# Side-chain choices in a nanobody against an anti-sigma factor antagonist

The starting design was a nanobody (VHH) that could not be placed reliably on its target, an anti-sigma factor antagonist from Colwelliaceae. All structures here were computed, and every verdict on binding came from a prediction about the interface, not from a measurement.

Target sequence, possibly one domain of the protein: MLNEIYNLNNDVVIKLFEDLDADAVKAMKADLASYAELSSDIVIDLKDVDFIDSSGIGAIVFLYKRMVAKGKLVAVVGLNEQPKELFKMLMLDKTIHCFDSLEHYVTTAGMLKAV

Starting nanobody: EVQLVESGGGLVQPGGSLTLSCAASGFTFNYLLSAWYRQAPGKKRELVAGILNSGSTWYMDSVKGRFTISRDNAKNSVYLQMNSLRAEDTAVYYCARGKFDFDEFDGYDHWGQGTLVTVSS

Folding the sequences together gives this model.
């Protein structure tokens, strides 16, 4: 199982597992396309993802662009060492809201949505 | 079809230097990121250094000041100059190039097969 999706309050959490690389993205292509059609705010949970490459980044940015174009909030939680360093290198942490954990997101998300 | 071939690995004494090279064949333009990763036995693969098309570079903390990444677009090659090598730098080093296509989400990396660097006294 490469991904899991569930409701949390009014958000949809998309939890990813294993390495997020070209093979994983190819295997999840239909799922990613369907997530881009969601009408809710979304949280991409990377807590169990220890490695991400440019394919994985591409998938996250694709989803981010589609949801933001619809006026939806996108958050990323649980960046581990390698994914975190790649986000910083590409300056994605300046563009996409990142939180240390899903719990941290939940406690602070009201401020983002009030704006 | 892009193929990446690493070279320059070997056995070196602590404090020594090596230059890793990564040559690409099957040429494509517009890779945003060229990077070196390494993996020691029993450890996770880690990002060592990266260089963007802009020329901006990034290094992991433990190699800053010792390693230098560079590109030669005319030779379709990326280099990692490794100086002041330490035992903990022992690993298989992998070259990767990432194409980011955010409009089509078909971005992906190409990877080499790796070159072994052993730092041992």
């Amino acid at each position: 199982m490469l991904n899991e999706i569930y409701n949390l309050n009014n958000d949809v959490v998309i939890k990813l597992f294993e390495d997020l690389d070209a093979d994983a993205v190819k295997a999840m292509k239909a799922d990613l396309a369907s997530y881009a059609e969601l009408s809710s705010d979304i949280v991409i949970d990377l807590k169990d993802v220890d490695f991400i490459d440019s394919s994985g980044i591409g998938a996250i940015v694709f989803l981010y662009k589609r949801m933001v174009a619809k006026g939806k909030l996108v958050a990323v939680v649980g960046l581990n060492e390698q994914p975190k360093e790649l986000f910083k290198m590409l300056m994605l942490d300046k563009t996409i809201h990142c939180f240390d954990s899903l719990e941290h997101y939940v406690t602070t998300a009201g401020m983002l949505k009030a704006v | 079809e892009v193929q990446l071939v690493e070279s320059g690995g070997g056995l070196v004494q602590p404090g020594g230097s090596l230059t890793l090279s990564c040559a690409a064949s099957g040429f494509t333009f517009n890779y945003l990121l060229s990077a070196w990763y390494r993996q020691a036995p029993g450890k996770k693969r880690e990002l060592v250094a990266g260089i963007l098309n802009s020329g901006s570079t990034w290094y992991m903390d433990s190699v800053k000041g010792r390693f230098t990444i560079s590109r030669d677009n005319a030779k379709n090659s990326v280099y990692l100059q490794m100086n002041s090598l330490r035992a903990e730098d022992t690993a298989v080093y992998y070259c990767a190039r990432g194409k980011f296509d955010f409009d089509e989400f078909d971005g992906y990396d190409h990877w080499g097969q790796g070159t072994l660097v052993t730092v041992s006294s």

Residues are numbered sequentially along each chain, without an antibody numbering scheme. All changes were in the nanobody's binding loops, CDR1, CDR2 and CDR3. Each mutant was compared with the parent sequence, meaning the best design up to that point.

## Positions in CDR2 and CDR3

The first mutant, p.Gly50Phe, put a large ring in place of a CDR2 glycine whose contacts were unknown. Predicted affinity fell. The nanobody's placement remained uncertain, so no contact could account for the result.

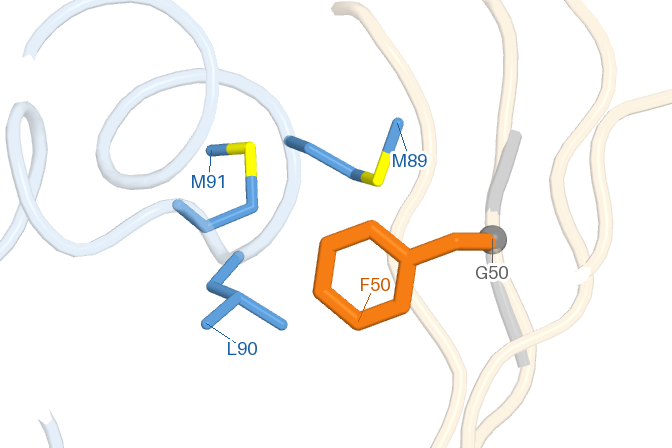
The p.Gly50Phe site, with the old binder laid onto the new pose, the old residue in gray, the new side chain in orange and target Met89, Leu90 and Met91 in blue. The close-ups each come from a single predicted structure, whose polar contacts are dashed; the text follows the consensus of the predictions, so the two can differ.

In CDR3, p.Phe100Glu exchanged an aromatic residue, also without assignable partners, for an acidic one. The calculation disfavored it. Again there was no dependable model of the complex from which to read a cause.

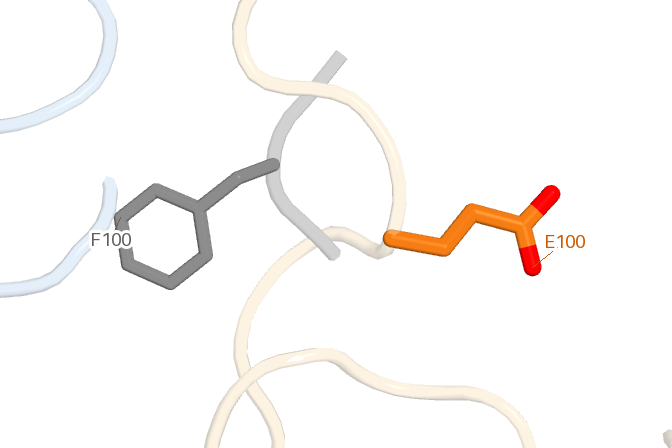
The p.Phe100Glu site, with the old binder laid onto the new pose and no target residue near enough to draw.

The change p.Leu52Glu introduced a charge in CDR2, where the leucine's neighbors were likewise undefined. It was predicted to weaken binding. The pose stayed unresolved, leaving the loss unexplained, and the starting design remained the parent sequence.

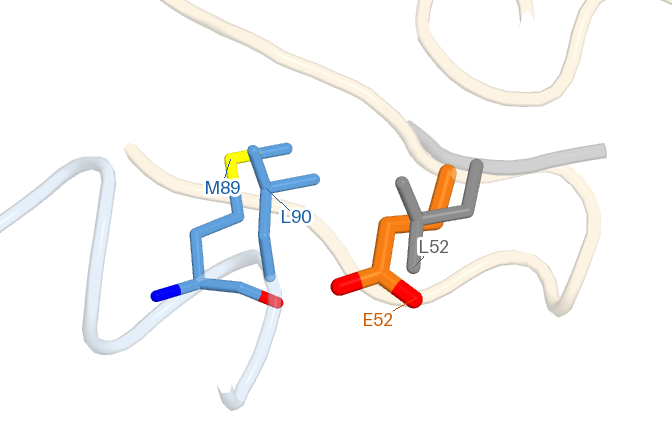
The p.Leu52Glu change beside target Met89 and Leu90.

## CDR1, CDR3 and the target helices

In CDR1, p.Leu33Tyr replaced another leucine with no established contacts. Predicted affinity rose sharply, and this mutant became the parent sequence. The nanobody now had a well-defined position, with Tyr33 packed against target Leu86, Met89 and Leu90 and hydrogen-bonded to target Ser54. The broad, rigid ring probably covered this hydrophobic helical surface better than leucine could.

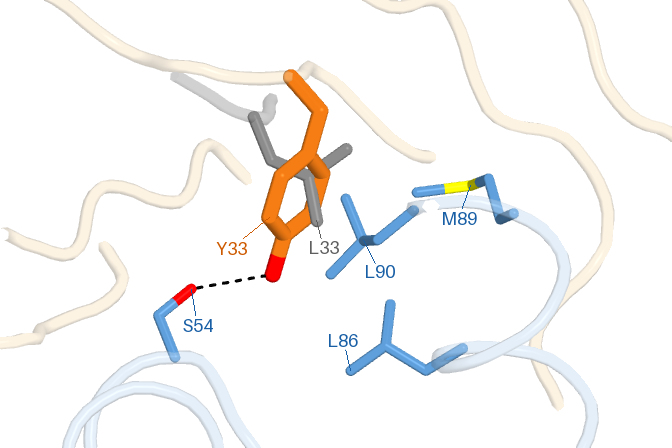
The p.Leu33Tyr change with target Ser54, Leu86, Met89 and Leu90.

The double mutant p.Tyr33Ile/p.Phe100Trp altered that tyrosine along with Phe100, which lay against target Ser54, Ile57 and Leu90. Predicted binding was much weaker. Ile33 reached only target Met89, while Trp100 met target Ser54 and Gly58. Nanobody Leu52 gained contact with target Leu90, and nanobody Leu47 lost target Glu85. Both changed positions had given up hydrophobic partners, so either could have been responsible.

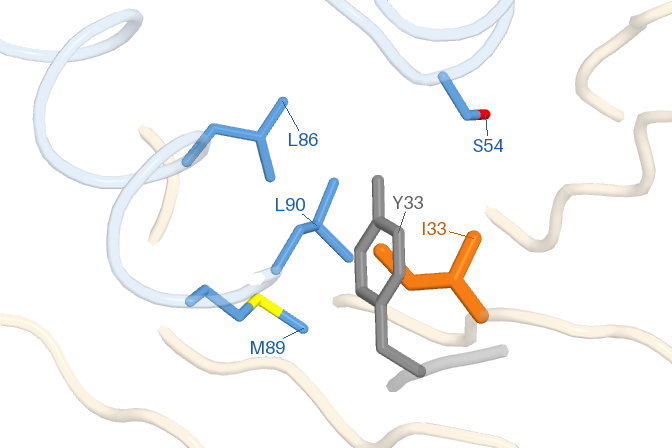
The p.Tyr33Ile change with target Ser54, Leu86, Met89 and Leu90.

The backbone of nanobody Gly107 formed a hydrogen bond to target Ser55, and p.Gly107Tyr gave this position a bulky side chain. The change was predicted to be damaging. The bond survived and the ring added contact with target Gly58, so the contacts alone did not explain the decline. The loop may have needed glycine's conformational freedom.

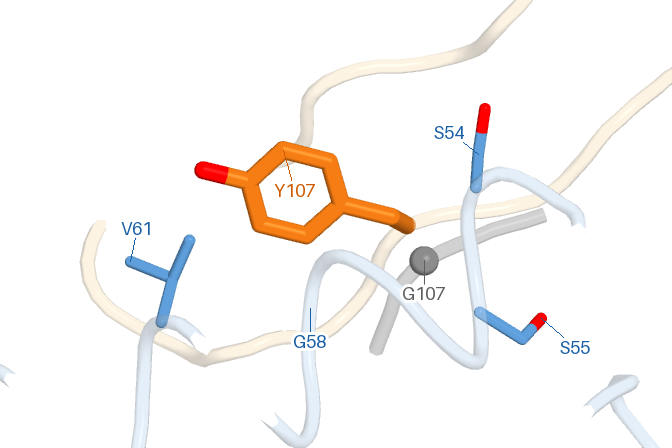
The p.Gly107Tyr change near target Ser54, Ser55, Gly58 and Val61.

The pair p.Tyr33Phe/p.Phe102Pro removed the hydroxyl from the tyrosine bonded to target Ser54 and replaced a CDR3 ring resting on target Val61 and Lys65. It was predicted to strengthen binding, and both changes were carried forward. Phe33 kept target Met89 and Leu90 but lost the hydrogen bond and the contact with target Leu86, while Pro102 only grazed its predecessor's partners. Proline may have compensated by stiffening the loop, although neither change was tested alone.

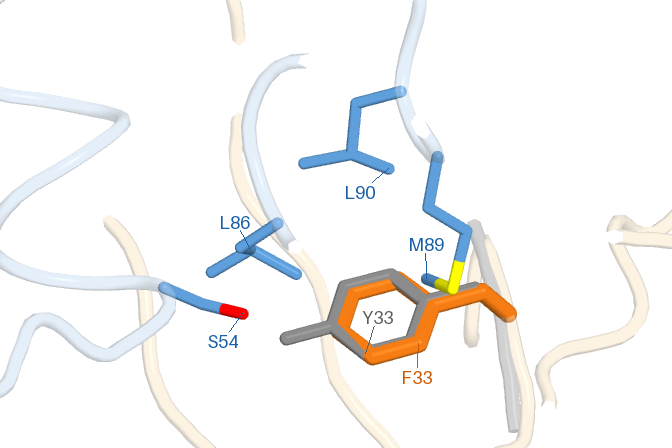
The p.Tyr33Phe change with target Ser54, Leu86, Met89 and Leu90.

Next, p.Phe33Val substituted a small, branched side chain for the ring lying on target Met89 and Leu90. Predicted affinity fell. Valine still touched both residues, nanobody Tyr37 gained contact with target Phe51, and nanobody Asp109 gained hydrogen bonds to target Ser55. Despite these additions, valine probably buried too little of the hydrophobic patch.

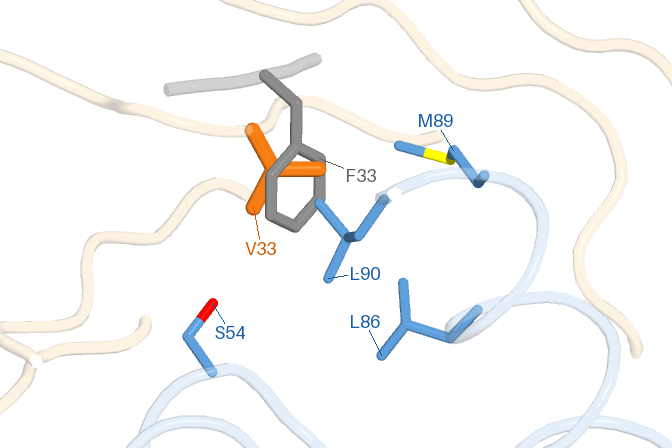
The p.Phe33Val change with target Ser54, Leu86, Met89 and Leu90.

Nanobody Asp109 packed against target Ser54 and hydrogen-bonded to its backbone and side chain, while sitting near the like charge of target Asp53. With p.Asp109Ser, predicted binding was far weaker. Serine kept both hydrogen bonds and removed the apparent repulsion, but lost the packing. The contacts hardly explained so large an effect; perhaps the carboxylate made stronger or better-aligned bonds than a hydroxyl.

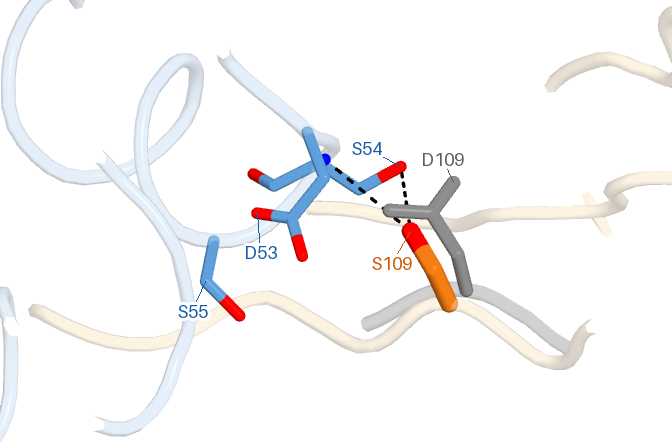
The p.Asp109Ser change beside target Asp53, Ser54 and Ser55.

The mutant p.Phe33Met offered target Met89 and Leu90 a flexible hydrophobic chain in place of the ring they had touched. The calculation strongly disfavored it, and the nanobody could no longer be positioned with confidence. Together with the leucine and valine results, this suggested that position 33 needed an aromatic shape as well as hydrophobicity.

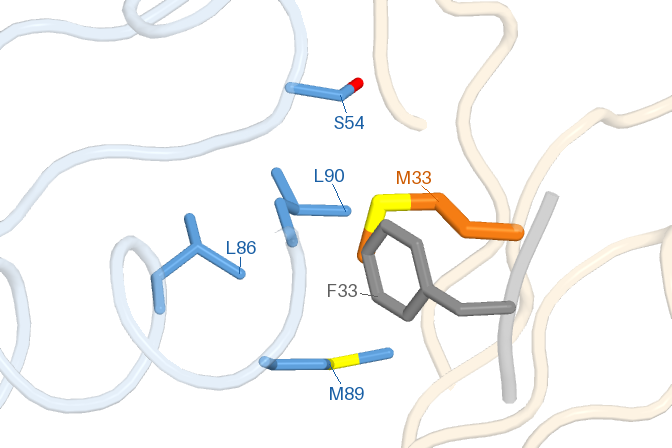
The p.Phe33Met change with target Ser54, Leu86, Met89 and Leu90.

## The middle of CDR3 and the flank of CDR2

Nanobody Phe105 lay against target Lys29, Leu32 and Phe62, and p.Phe105Ser made it small and polar. The change was predicted to be tolerated, with binding about the same, and the parent sequence was retained. Serine touched only target Phe62. The ring's other contacts had apparently brought little net benefit.

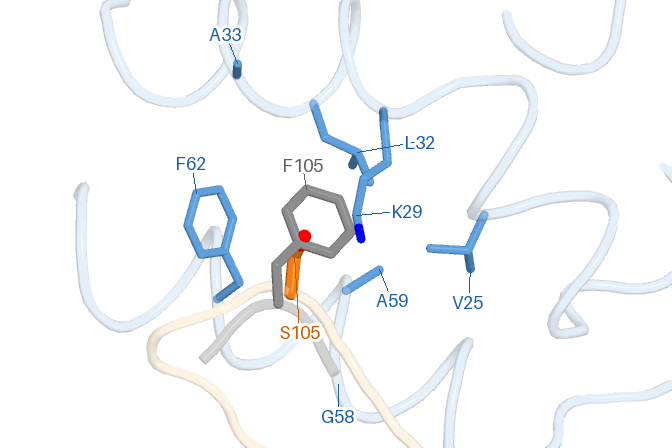
The p.Phe105Ser change among target residues including Lys29, Leu32 and Phe62.

In p.Trp58Val/p.Pro102Phe, a CDR2 tryptophan resting on target Glu85 and Met89 became valine, and the proline skimming target Val61 and Lys65 reverted to phenylalanine. Predicted affinity fell steeply. Phe102 packed against target Val61 and Leu92 and made a backbone hydrogen bond to target Lys65, but Val58 retained only target Met89. Nanobody Leu47 lost that methionine, while nanobody Phe33 gained target Leu86. Loss of the tryptophan's broad surface, of the proline's rigidity or of both may have outweighed the gains.

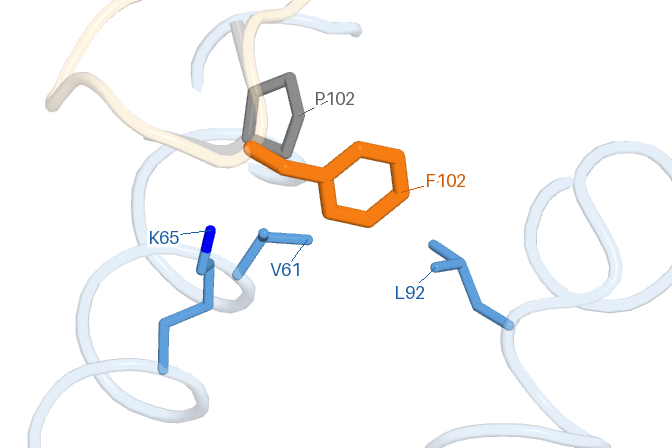
The p.Pro102Phe change with target Val61, Lys65 and Leu92.

The change p.Phe105Gly removed altogether the side chain that touched target Lys29, Leu32 and Phe62. Predicted binding was stronger, making this mutant the parent sequence. Glycine made only glancing contact with target Val25, Leu32, Ser55, Gly58, Ala59 and Phe62. Since serine had brought no gain, the benefit probably came from a backbone shape or close approach that glycine allowed.

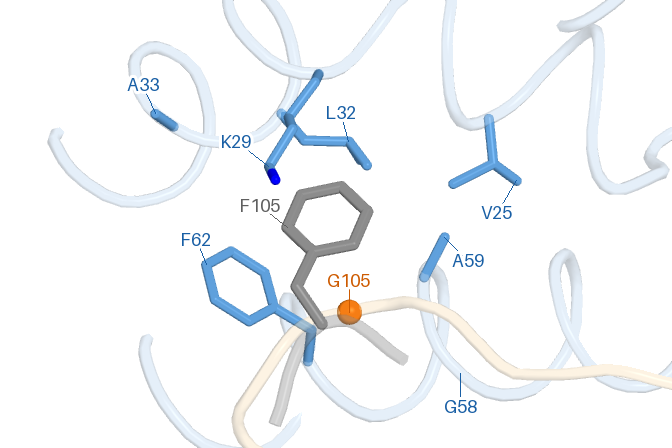
The p.Phe105Gly change among target residues including Val25, Lys29, Leu32 and Phe62.

## Around target Ser54 and Met89

The mutant p.Phe33Tyr/p.Asp109Lys restored the hydroxyl on the ring facing target Met89 and Leu90, and reversed the charge of the residue touching target Asp53 and bonded to target Ser54. It was predicted to be severely damaging, and no reliable pose remained. Lysine was the likelier cause, because Tyr33 had supported a defined complex before and Asp109 had already been sensitive to replacement, but the two effects were not separated. Offering an opposite charge to target Asp53 was not enough.

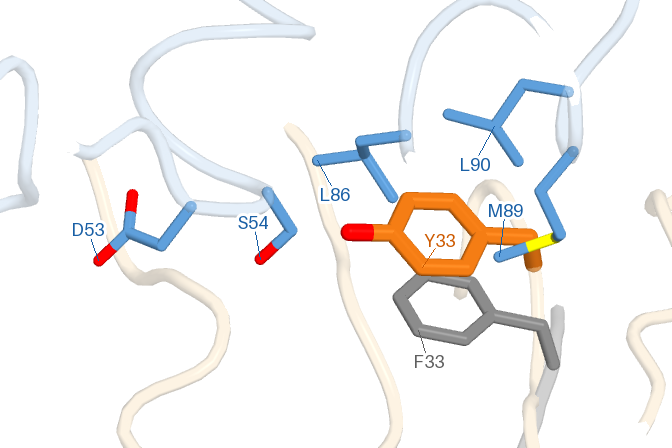
The p.Phe33Tyr change with target Asp53, Ser54, Leu86, Met89 and Leu90.

Two lightly engaged CDR3 residues changed in p.Gly98Ser/p.Asp106Gly. Gly98 had brushed target Ser54, and Asp106 had brushed target Val25, Ser54, Ser55, Gly58 and Ala59. The pair was disfavored by the calculation. Ser98 formed a hydrogen bond to target Ser54, while Gly106 kept faint contact with target Ser54 and Gly58. Nanobody Phe33 gained target Leu86, but nanobody Phe100 lost target Leu90. A shift of the loop, caused by either change, may have cost more than the new bond returned.

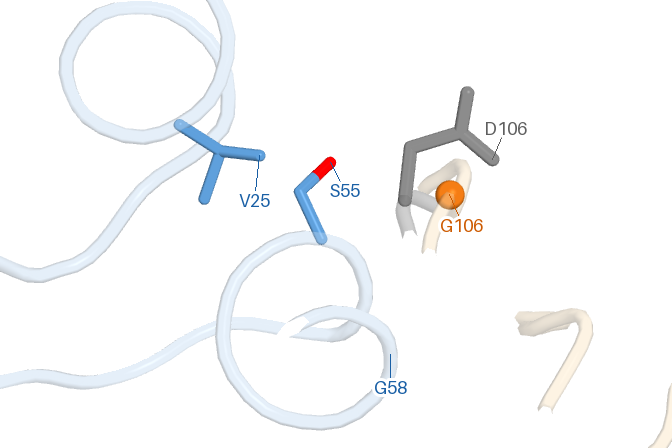
The p.Asp106Gly change near target Val25, Ser55 and Gly58.

In CDR2, p.Leu52Trp/p.Trp58Lys enlarged a leucine at the fringe of target Met89 and Leu90 and replaced the tryptophan covering target Glu85, Lys88 and Met89. The combination was predicted to weaken binding greatly, and the placement became too uncertain to assign contacts. Crowding at position 52 was one possible cause; another was the exchange of an aromatic surface for a positive charge near target Lys88.

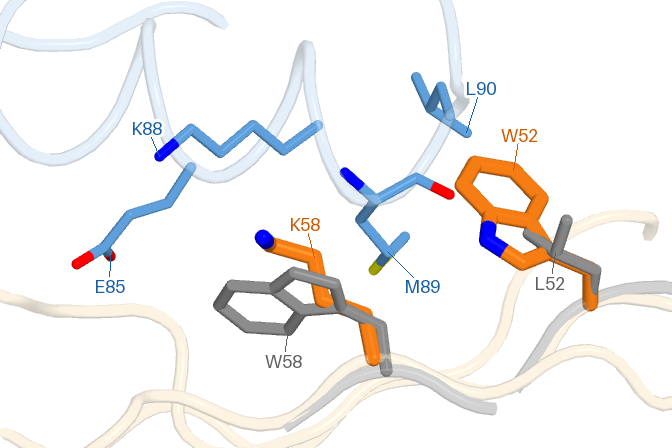
The p.Leu52Trp/p.Trp58Lys mutant laid onto the earlier design's pose, with target Glu85, Lys88, Met89 and Leu90.

The change p.Gly107Asn added a polar side chain to the glycine whose backbone bonded to target Ser55. Predicted affinity fell by a wide margin. Asparagine packed against target Ser54 and Gly58, but the backbone bond disappeared, and nanobody Phe100 traded those same two partners for target Val61. Nanobody Tyr37 and Lys44 gained contacts with target Phe51 and Asp50, respectively. As tyrosine had also been disfavored here, the loop probably fitted best with no side chain at position 107.

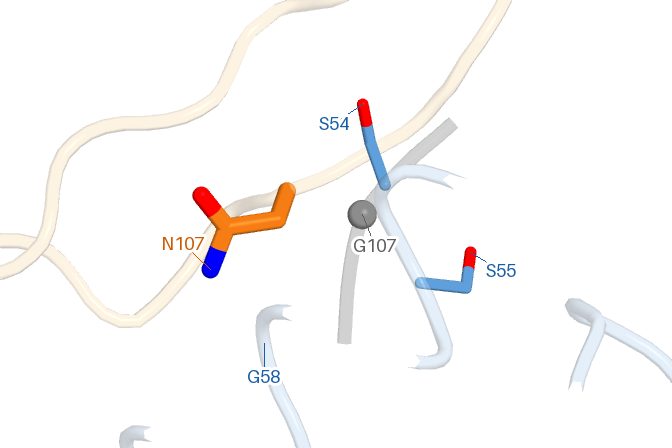
The p.Gly107Asn change beside target Ser54, Ser55 and Gly58.

## The interface as a whole

The best design carried p.Leu33Phe/p.Phe102Pro/p.Phe105Gly relative to the start. Its predicted binding was far stronger, and its interface was modelled with confidence.

Best nanobody sequence: EVQLVESGGGLVQPGGSLTLSCAASGFTFNYLFSAWYRQAPGKKRELVAGILNSGSTWYMDSVKGRFTISRDNAKNSVYLQMNSLRAEDTAVYYCARGKFDPDEGDGYDHWGQGTLVTVSS

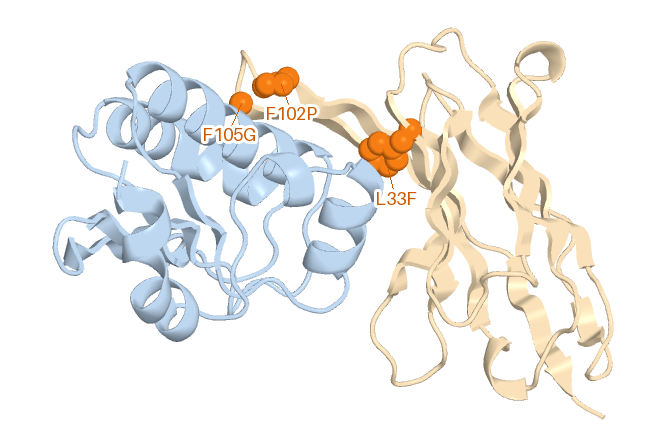
The whole final complex, with the target in pale blue, the nanobody in pale orange and the side chains that differ from the start as orange spheres.

The predictions favored aromatic cover for the target's hydrophobic helical surface: nanobody Phe33 on target Met89 and Leu90, Trp58 on target Glu85, Lys88 and Met89, and Phe100 on target Ser54, Ile57, Gly58 and Leu90. The evidence was clearest at position 33, where single changes isolated the effect. In CDR3, they favored Asp109 bonded to target Ser54, Gly107 bonded through its backbone to target Ser55, and glycine at position 105. Pro102, against target Val61, was favored only as part of a pair.

Several nanobody residues completed the modelled interface but were never varied. Asp103 formed a salt bridge with target Lys65, as did framework Lys44 with target Asp50 and Glu81. Framework Arg45 and Trp111 lay against target Phe51, Tyr37 bonded to target Gln82, and Leu47 met target Glu85, Leu86 and Met89.

The predictions argued against aliphatic residues at nanobody position 33, side chains at 107, replacement of Asp109 despite its acidic neighbor, and combinations that removed Trp58 or Phe100. Added contacts often accompanied weaker predicted binding, so the calculation appeared to favor well-seated rings and a close-fitting CDR3 backbone over extra bulk.